Mutating a nanobody against ribosomal protein S23

The target is the bacterial 30S ribosomal protein S23: MQVTSLQVEAHVPTITRFEEIEAWQSARQLTQRIYALSSQGAFARDFGLRDQMRRASVSVMSNIAEGFESRTQGLFVEFLGRAKGSAGKLRAQLYAGLDAGYIEQALFHELTQLAELCSRQIARFMQYLSNAGAERRLREEYTEYQLPDAD

The starting nanobody, numbered sequentially along its chain, is: QVQLQESGGGLVQAGGSLRLSCAASGNIFSKLDFGWYRQAPGKERELVASIGEEVFINYADSVKGRFTISRDNAKNTVYLQMNSLKPEDTAVYYCAAGDSRRISIFVGSLGKYDYWGQGTQVTVSS

Modelled complex:
């Protein structure tokens, strides 16, 4: 028996706050972790790397929020692209922290996974915004197709 | 194909604790992300907590600090430890599971999950 393709997505919700975006929540967790980590020990005294990593993590959050507050989907996508770049920058900087001995191997792995998740969430949202503008009849026939892996 | 079975609901006084369990059938437990949702009468179903791989835990603001989600891959079970319960926590609680590779865009989106349990009632008396 074939279940009808009518979707469960009751609506694409009309979100009214950037806090409702998963990527922003992941960026917030990244930022919290970077600040906690870079406030300890020798890392706290490496002002160069500390400040760079804090700035990159906050940049992910701020670019997502700024894109949300922009007036067009094109600008939103552009700011999401900048946020994705900052997530990649932070992921690269985690290697510097690891090699300097500021970050233990297990924590490095965890933070890398969170940065990669955040990056994938941003990419998925960019794809969503692009497809939403394409005006599809959407949910019924595309349940299995409309959730492509952004990777 | 995954089947989810919740247990541990019941009646409890305000300030009390309950632990919900969600047993998942099948060989693919480790490839699933899980969420606990709740639905009070007359309200929409809302996300309470979610867990993916160990580093990917999220909580609704209303339960943060009081509830803890965890998973035991050896027992194919997800838990929701609920402490300091309040009457406003009264709801039917649902376990949900979906492919860990599915990326959610919006917090609490029901479309992240393909499999749902039948729900277990939690009632918190004042």
């Amino acid at each position: 028996m074939q279940v009808t393709s009518l979707q469960v997505e009751a609506h694409v919700p009309t979100i009214t706050r950037f806090e409702e975006i998963e990527a922003w929540q992941s960026a917030r967790q990244l930022t919290q972790r970077i600040y906690a980590l870079s406030s300890q020990g020798a890392f706290a005294r490496d002002f160069g790397l500390r400040d760079q990593m804090r700035r990159a993590s906050v940049s992910v959050m701020s670019n997502i929020a700024e894109g949300f507050e922009s007036r067009t989907q094109g600008l939103f996508v552009e700011f999401l692209g900048r946020a994705k770049g900052s997530a990649g920058k932070l992921r690269a900087q985690l290697y510097a922290g690891l090699d300097a001995g500021y970050i233990e191997q297990a924590l490095f792995h965890e933070l890398t996974q969170l940065a990669e998740l955040c990056s994938r969430q941003i990419a998925r949202f960019m794809q969503y915004l692009s497809n939403a503008g394409a005006e599809r009849r959407l949910r019924e026939e595309y349940t299995e197709y409309q959730l492509p892996d952004a990777d | 194909q995954v089947q989810l079975q919740e247990s541990g609901g019941g009646l409890v006084q305000a300030g009390g604790s309950l632990r919900l369990s969600c047993a998942a059938s099948g060989n693919i437990f480790s490839k699933l992300d899980f969420g606990w949702y709740r639905q009070a009468p007359g309200k929409e179903r809302e996300l309470v907590a979610s867990i993916g791989e160990e580093v990917f835990i999220n909580y609704a603001d209303s339960v943060k600090g009081r509830f803890t989600i965890s998973r035991d891959n050896a027992k194919n079970t997800v838990y929701l430890q609920m402490n300091s319960l309040k009457p406003e926590d009264t709801a039917v609680y649902y376990c949900a599971a979906g492919d860990s590779r599915r990326i959610s865009i919006f917090v609490g989106s029901l479309g992240k999950y393909d499999y749902w349990g039948q729900g277990t009632q939690v009632t918190v008396s004042s």

All structures and outcomes here come from computation, and no affinity has been measured.

The binder's Val107, in CDR3, makes a backbone-to-backbone hydrogen bond with target Glu20 and rests against Glu20 and Glu22, while its neighbor Gly108 grazes Glu22. After Val107Ile/Gly108Val, does predicted binding go down? Yes, sharply, and the starting design remains the running best. The variant cannot be placed on the target with confidence. Added bulk or the loss of glycine's flexibility may disturb the loop, but the two mutations cannot be judged separately.

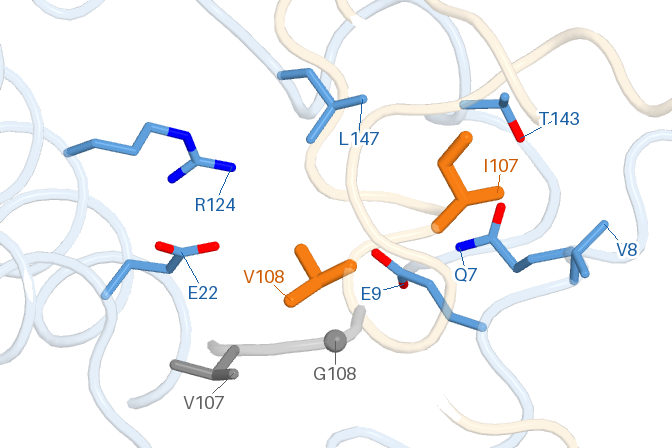
Val107Ile/Gly108Val is laid onto the earlier pose near target Glu22 and Arg124, with old side chains gray, new ones orange and target residues blue. Each close-up shows one of several predicted models, with close polar atoms joined by dashes; the description keeps to bonds found in a majority of the models.

What is the verdict on Val107Phe alone, which replaces the same valine beside target Glu20 and Glu22? It is predicted to be highly detrimental, and the start stays ahead. No reliable pose emerges. Perhaps the ring is hard to accommodate the way this particular binder sits on the target.

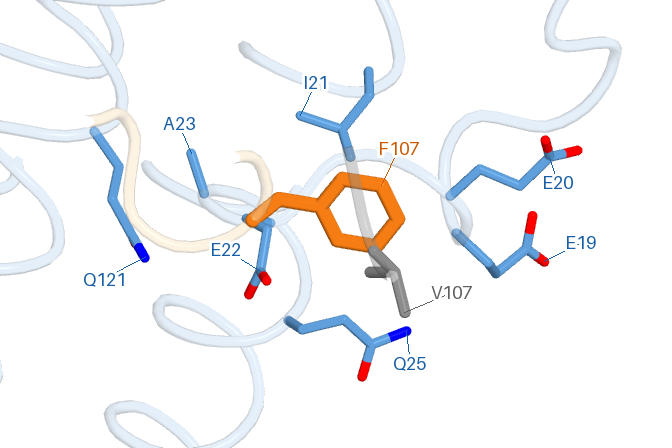
Val107Phe is laid onto the earlier pose beside target Glu20, Glu22 and Gln25.

The binder's Ile105, also in CDR3, pairs its backbone with that of target Glu22 and lies against Arg124, Phe125 and Tyr128. Is Ile105Phe a gain, a loss or neutral? It is a large predicted loss, so the start is kept. The model finds no convincing complex. Both residues are hydrophobic, which suggests that shape matters: a flat ring may not fit where the branched chain does.

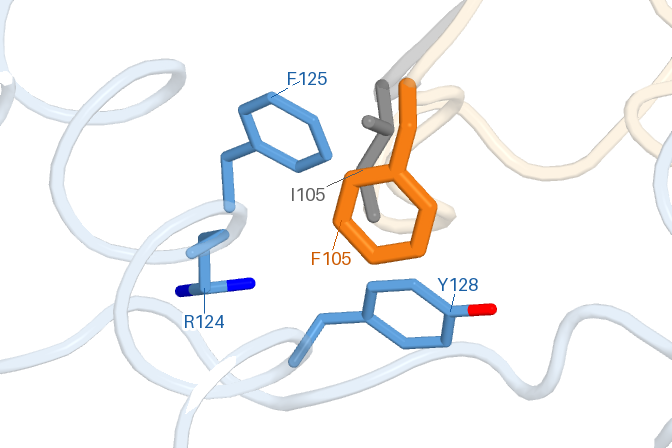
Ile105Phe is shown with target Arg124, Phe125 and Tyr128.

In CDR2, the binder's Glu53 only brushes target Gln113. Would Glu53His be a step backward? No, the prediction is more like standing still, and the mutation is not carried forward. The histidine has no lasting target contact, although the pose shifts and the binder's Glu54 gains a hydrogen bond to Gln113. In this pose, Glu53 apparently has little to lose.

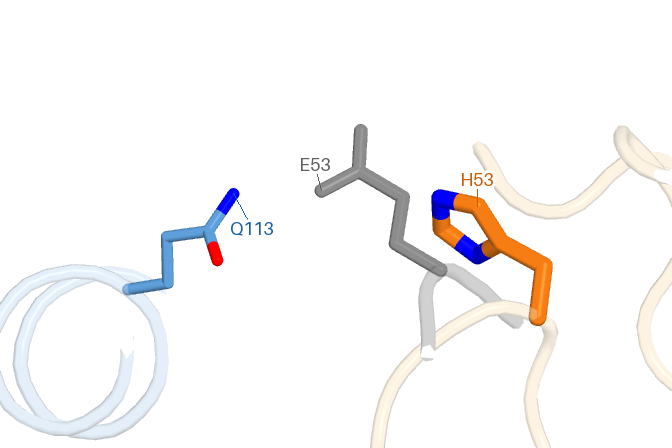
Glu53His is shown near target Gln113.

In CDR2, the binder's Gly52 has no steady target contact and Val55 leans on target Glu110; in CDR3, Val107 still sits at Glu20 and Glu22. Would you keep Gly52Ile/Val55Asn/Val107Phe or drop it? Keep it: predicted binding improves, and this becomes the running best. The pose shifts. Ile52 has no steady contact either, but Asn55 hydrogen-bonds to target Gln113, and Phe107 retains the backbone bond to Glu20 while reaching Gln25. The binder's Glu53 also gains a salt bridge to target Arg120. Since Val107Phe alone fares badly, the CDR2 mutations probably allow a pose that accepts the ring, though neither can be credited individually.

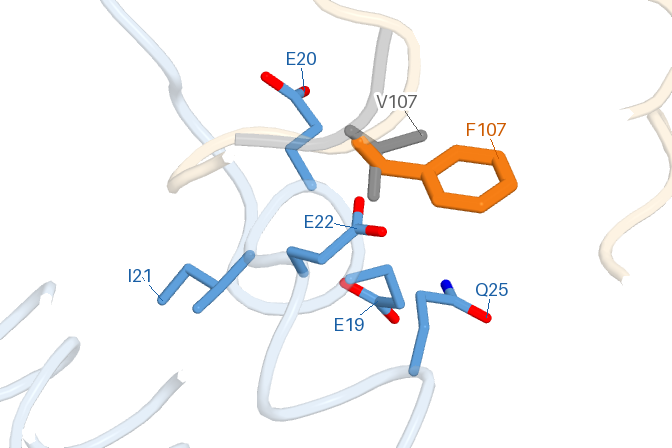
Val107Phe is shown with target Glu20, Glu22 and Gln25.

The binder's Phe56, in CDR2, lies on the hydrophobic side chains of target Leu114 and Leu117. Is Phe56Tyr a help, a hindrance or neither? It is a severe hindrance in the prediction, and the running best is unchanged. No trustworthy pose is found. The mutation adds only a hydroxyl group, and the contacts do not explain so large an effect.

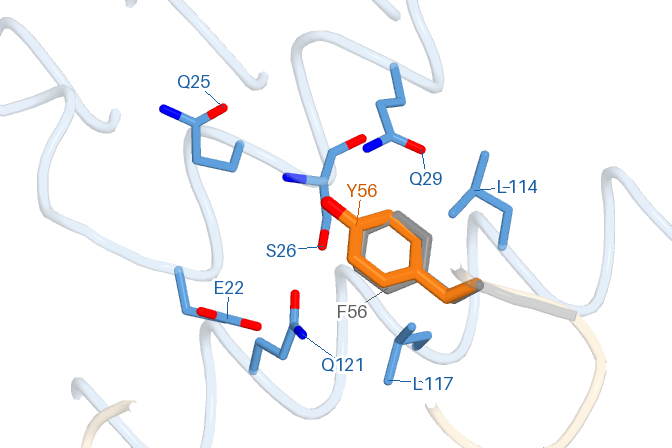
Phe56Tyr is laid onto the earlier pose among target Glu22, Ser26, Leu114 and Leu117.

Phe56Tyr/Gly111Glu replaces the same ring on target Leu114 and Leu117, along with a CDR3 glycine that has no steady target contact. Does predicted binding go down? No, it goes up, and both mutations join the running best. In a shifted pose, Tyr56 keeps the leucine contacts and also meets target Glu22, Ser26 and Gln29, hydrogen-bonding to Glu22 and to the backbone of Glu22 and Ser26. Tyrosine suits a site where a hydrophobic patch borders polar groups. Glu111 merely skims target Gln7 and Glu9, yet it is all that separates this design from the previous one. It may favor a loop shape that lets the tyrosine settle.

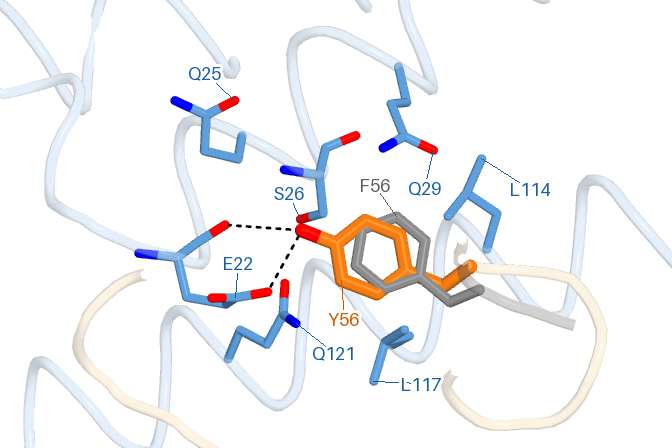
Phe56Tyr is shown with target Glu22, Ser26, Gln29, Leu114 and Leu117.

The binder's Phe106, in CDR3, nestles against target Pro13, Ile15 and Tyr128. What is the verdict on Phe106Asn? It is strongly detrimental to predicted binding and is discarded. The variant has no dependable pose. A small polar amide is probably a poor substitute for a ring covering this largely nonpolar surface.

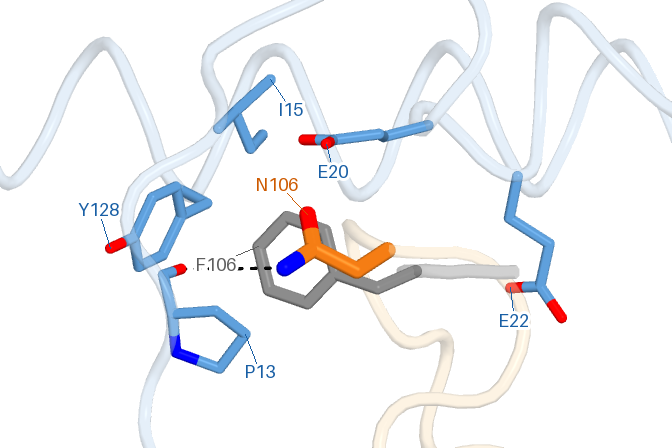
Phe106Asn is shown with target Pro13, Ile15 and Tyr128.

The binder's Ser104, in CDR3, makes only glancing contact with target Glu22 and Gln121. Is Ser104Ile a gain, a loss or neutral? It is a heavy predicted loss, and the running best stands. The binding arrangement becomes uncertain. Light contact need not mean spare room, and a branched hydrophobic side chain may crowd these polar neighbors.

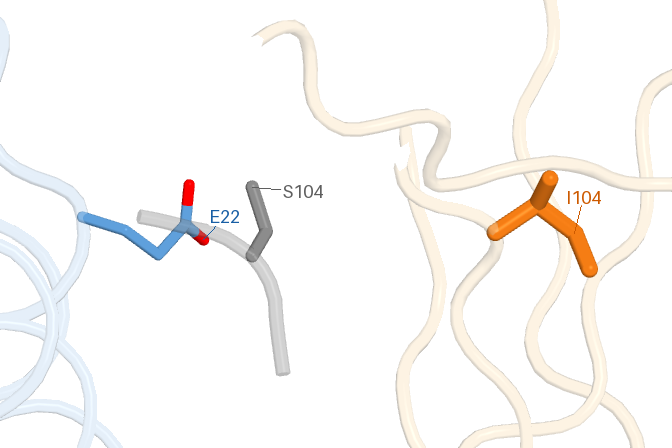
Ser104Ile is laid onto the earlier pose beside target Glu22.

In CDR3, the binder's Ile103 lies along target Arg120, Gln121 and Arg124, Ser104 brushes Glu22 and Gln121, and Phe106 covers Pro13, Ile15 and Tyr128. Would Ile103Val/Ser104Arg/Phe106Leu be a step backward? Yes, predicted binding worsens greatly, and the design is set aside. It yields no credible pose. Two hydrophobic side chains shrink while a long charged one appears between them, and any of these could be responsible.

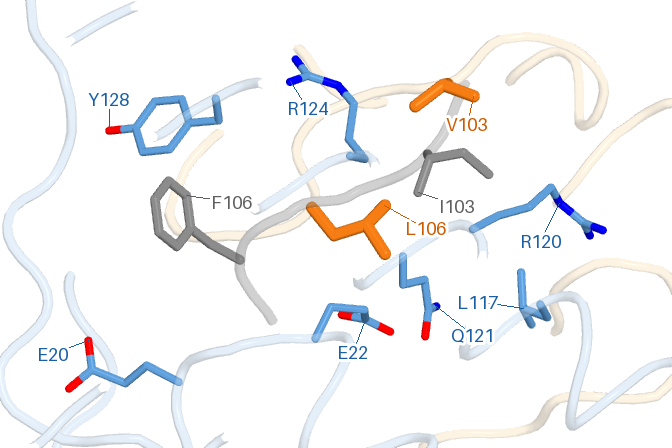
Ile103Val and Phe106Leu are laid onto the earlier pose near target Arg120, Gln121, Arg124 and Tyr128.

The binder's Tyr56 links target Glu22, Ser26 and Gln29 with Leu114 and Leu117, while Ser104 still skirts Glu22 and Gln121 and Phe106 rests on Pro13, Ile15 and Tyr128. Would you keep Tyr56Gly/Ser104Ala/Phe106Leu or drop it? Drop it, because predicted binding suffers badly. The model cannot settle on a pose. Losing an aromatic ring from each of two loops is a plausible cause, so this says little about alanine at 104.

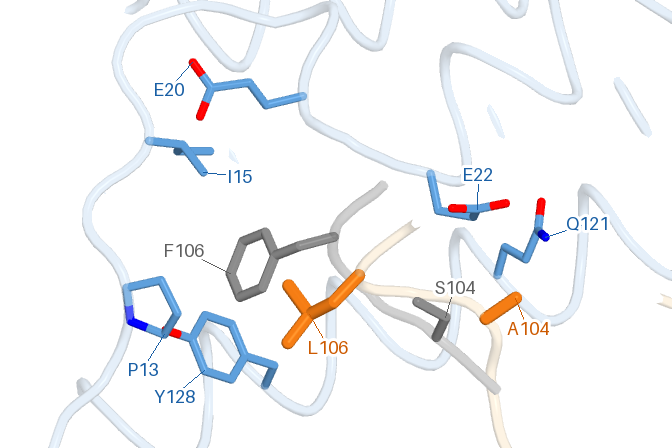
Ser104Ala and Phe106Leu are laid onto the earlier pose near target Pro13, Ile15, Glu22 and Tyr128.

Tyr56Met/Ser104Phe changes the binder's tyrosine between target Glu22, Ser26 and the two leucines, and its serine beside Glu22 and Gln121. Is it a help, a hindrance or neither? It is a major predicted hindrance, leaving the running best in place. The complex cannot be modelled reliably. Methionine lacks the tyrosine's hydroxyl, and phenylalanine may overfill position 104, but their effects are not separated.

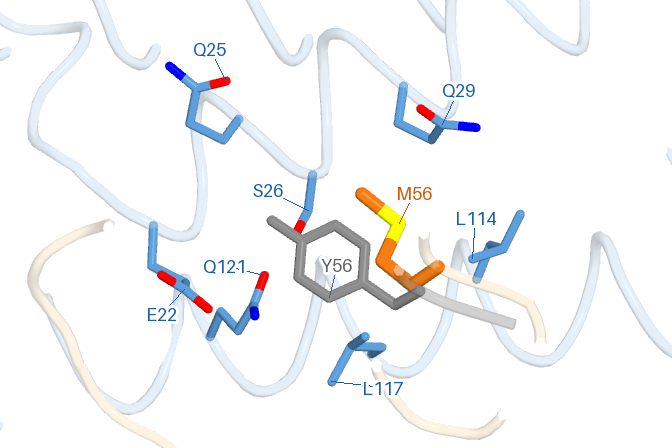
Tyr56Met is shown with target Glu22, Ser26, Leu114 and Leu117.

Tyr56Phe removes only the hydroxyl from the binder residue that hydrogen-bonds to target Glu22 and Ser26 and touches Gln29, Leu114 and Leu117. Does predicted binding go down? Yes, it does, so tyrosine stays. The pose shifts and Phe56 keeps only the leucine contacts; the binder's Ser104 moves against target Glu22, but that does not compensate. This isolates the hydroxyl's value when Glu111 is present, most likely through its hydrogen bonds.

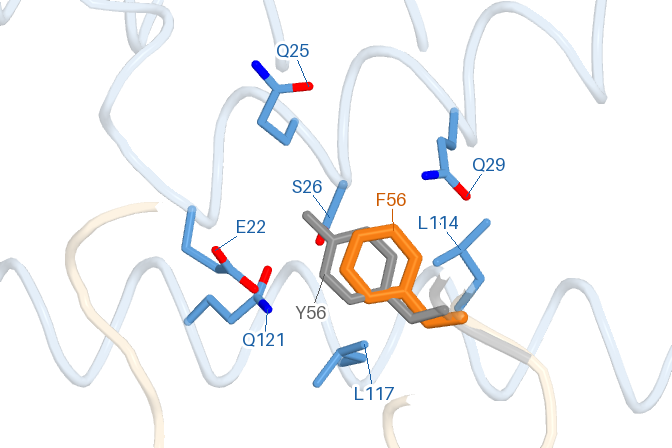
Tyr56Phe is shown with target Glu22, Ser26, Gln29, Leu114 and Leu117.

The binder's Ile103 runs alongside target Arg120, Gln121 and Arg124, and Gly108 lightly touches Glu22. What is the verdict on Ile103Tyr/Gly108Ala? It is predicted to be very detrimental and is not kept. No pose can be trusted. Tyrosine may be too large against the target helix, or the loop may need glycine at 108. Both designs replacing that glycine fare badly, though each has another mutation.

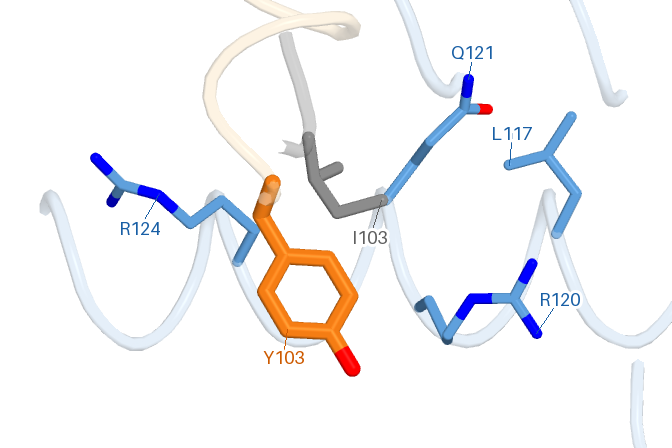
Ile103Tyr is laid onto the earlier pose near target Leu117, Arg120, Gln121 and Arg124.

The binder's Arg101, in CDR3, has no steady contact with the target. Is Arg101Asp a gain, a loss or neutral? It is a predicted gain and becomes the running best. Asp101 makes no steady contact either, but the pose shifts, and the binder's Ser104 now presses against target Glu22 and hydrogen-bonds to it. The benefit seems indirect. Reversing the charge might reshape the loop or ease its approach to target Arg120 and Arg124, but the contacts do not establish a cause.

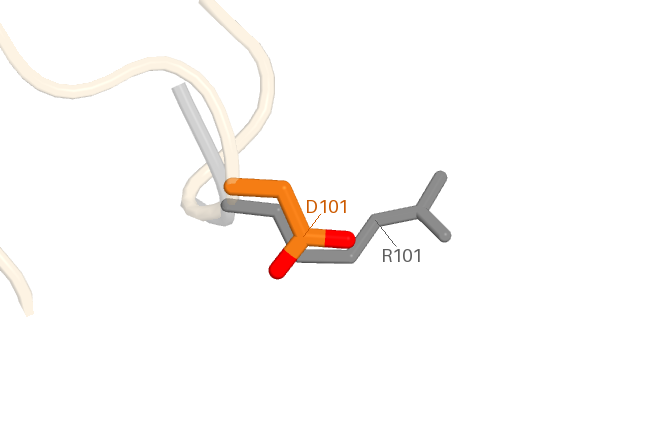
Arg101Asp is shown with no target residue close enough to be drawn.

The best design overall carries Gly52Ile/Val55Asn/Phe56Tyr/Arg101Asp/Val107Phe/Gly111Glu. It has a confidently modelled interface and is predicted to bind far better than the start. Its sequence is: QVQLQESGGGLVQAGGSLRLSCAASGNIFSKLDFGWYRQAPGKERELVASIIEENYINYADSVKGRFTISRDNAKNTVYLQMNSLKPEDTAVYYCAAGDSDRISIFFGSLEKYDYWGQGTQVTVSS

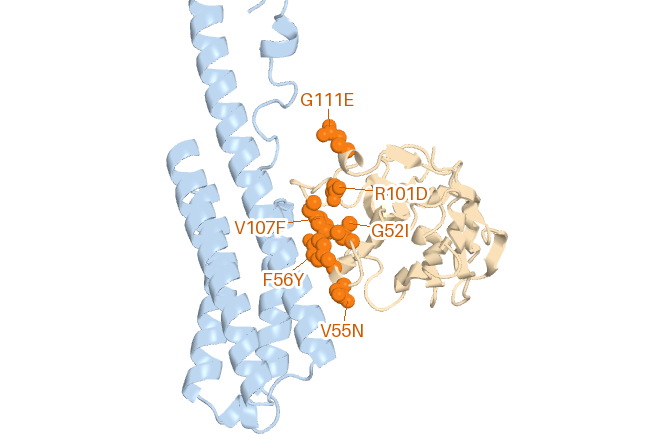
The whole final complex is shown with the target pale blue, the binder pale orange and the side chains that differ from the start as orange spheres.

In CDR3, the predictions favor branched hydrophobic side chains at 103 and 105, against target Gln121, Arg124, Phe125 and Tyr128, and an aromatic ring at 106 over Pro13 and Ile15. They favor a small polar serine at 104, hydrogen-bonded to target Glu22, and preserving the backbone bonds from binder positions 105 and 107 to target Glu22 and Glu20.

In CDR2, they favor tyrosine at 56, joining target Leu114 and Leu117 to Glu22 and Ser26. Around it, the binder's Ile52 ends up against target Leu117, Glu53 pairs with Arg120, Asn55 bonds to Gln113, and Asn58 and the backbone of Ile57 bond to Gln29. Acidic residues at binder positions 101 and 111 are favored despite little direct contact.

The predictions argue against bulk at 104, phenylalanine at 105, a small polar residue at 106 and, less certainly, replacing Ile103 or Gly108. They also favor keeping mutations with their partners: Phe107 helps form a better design only alongside Ile52 and Asn55, and Tyr56 only alongside Glu111.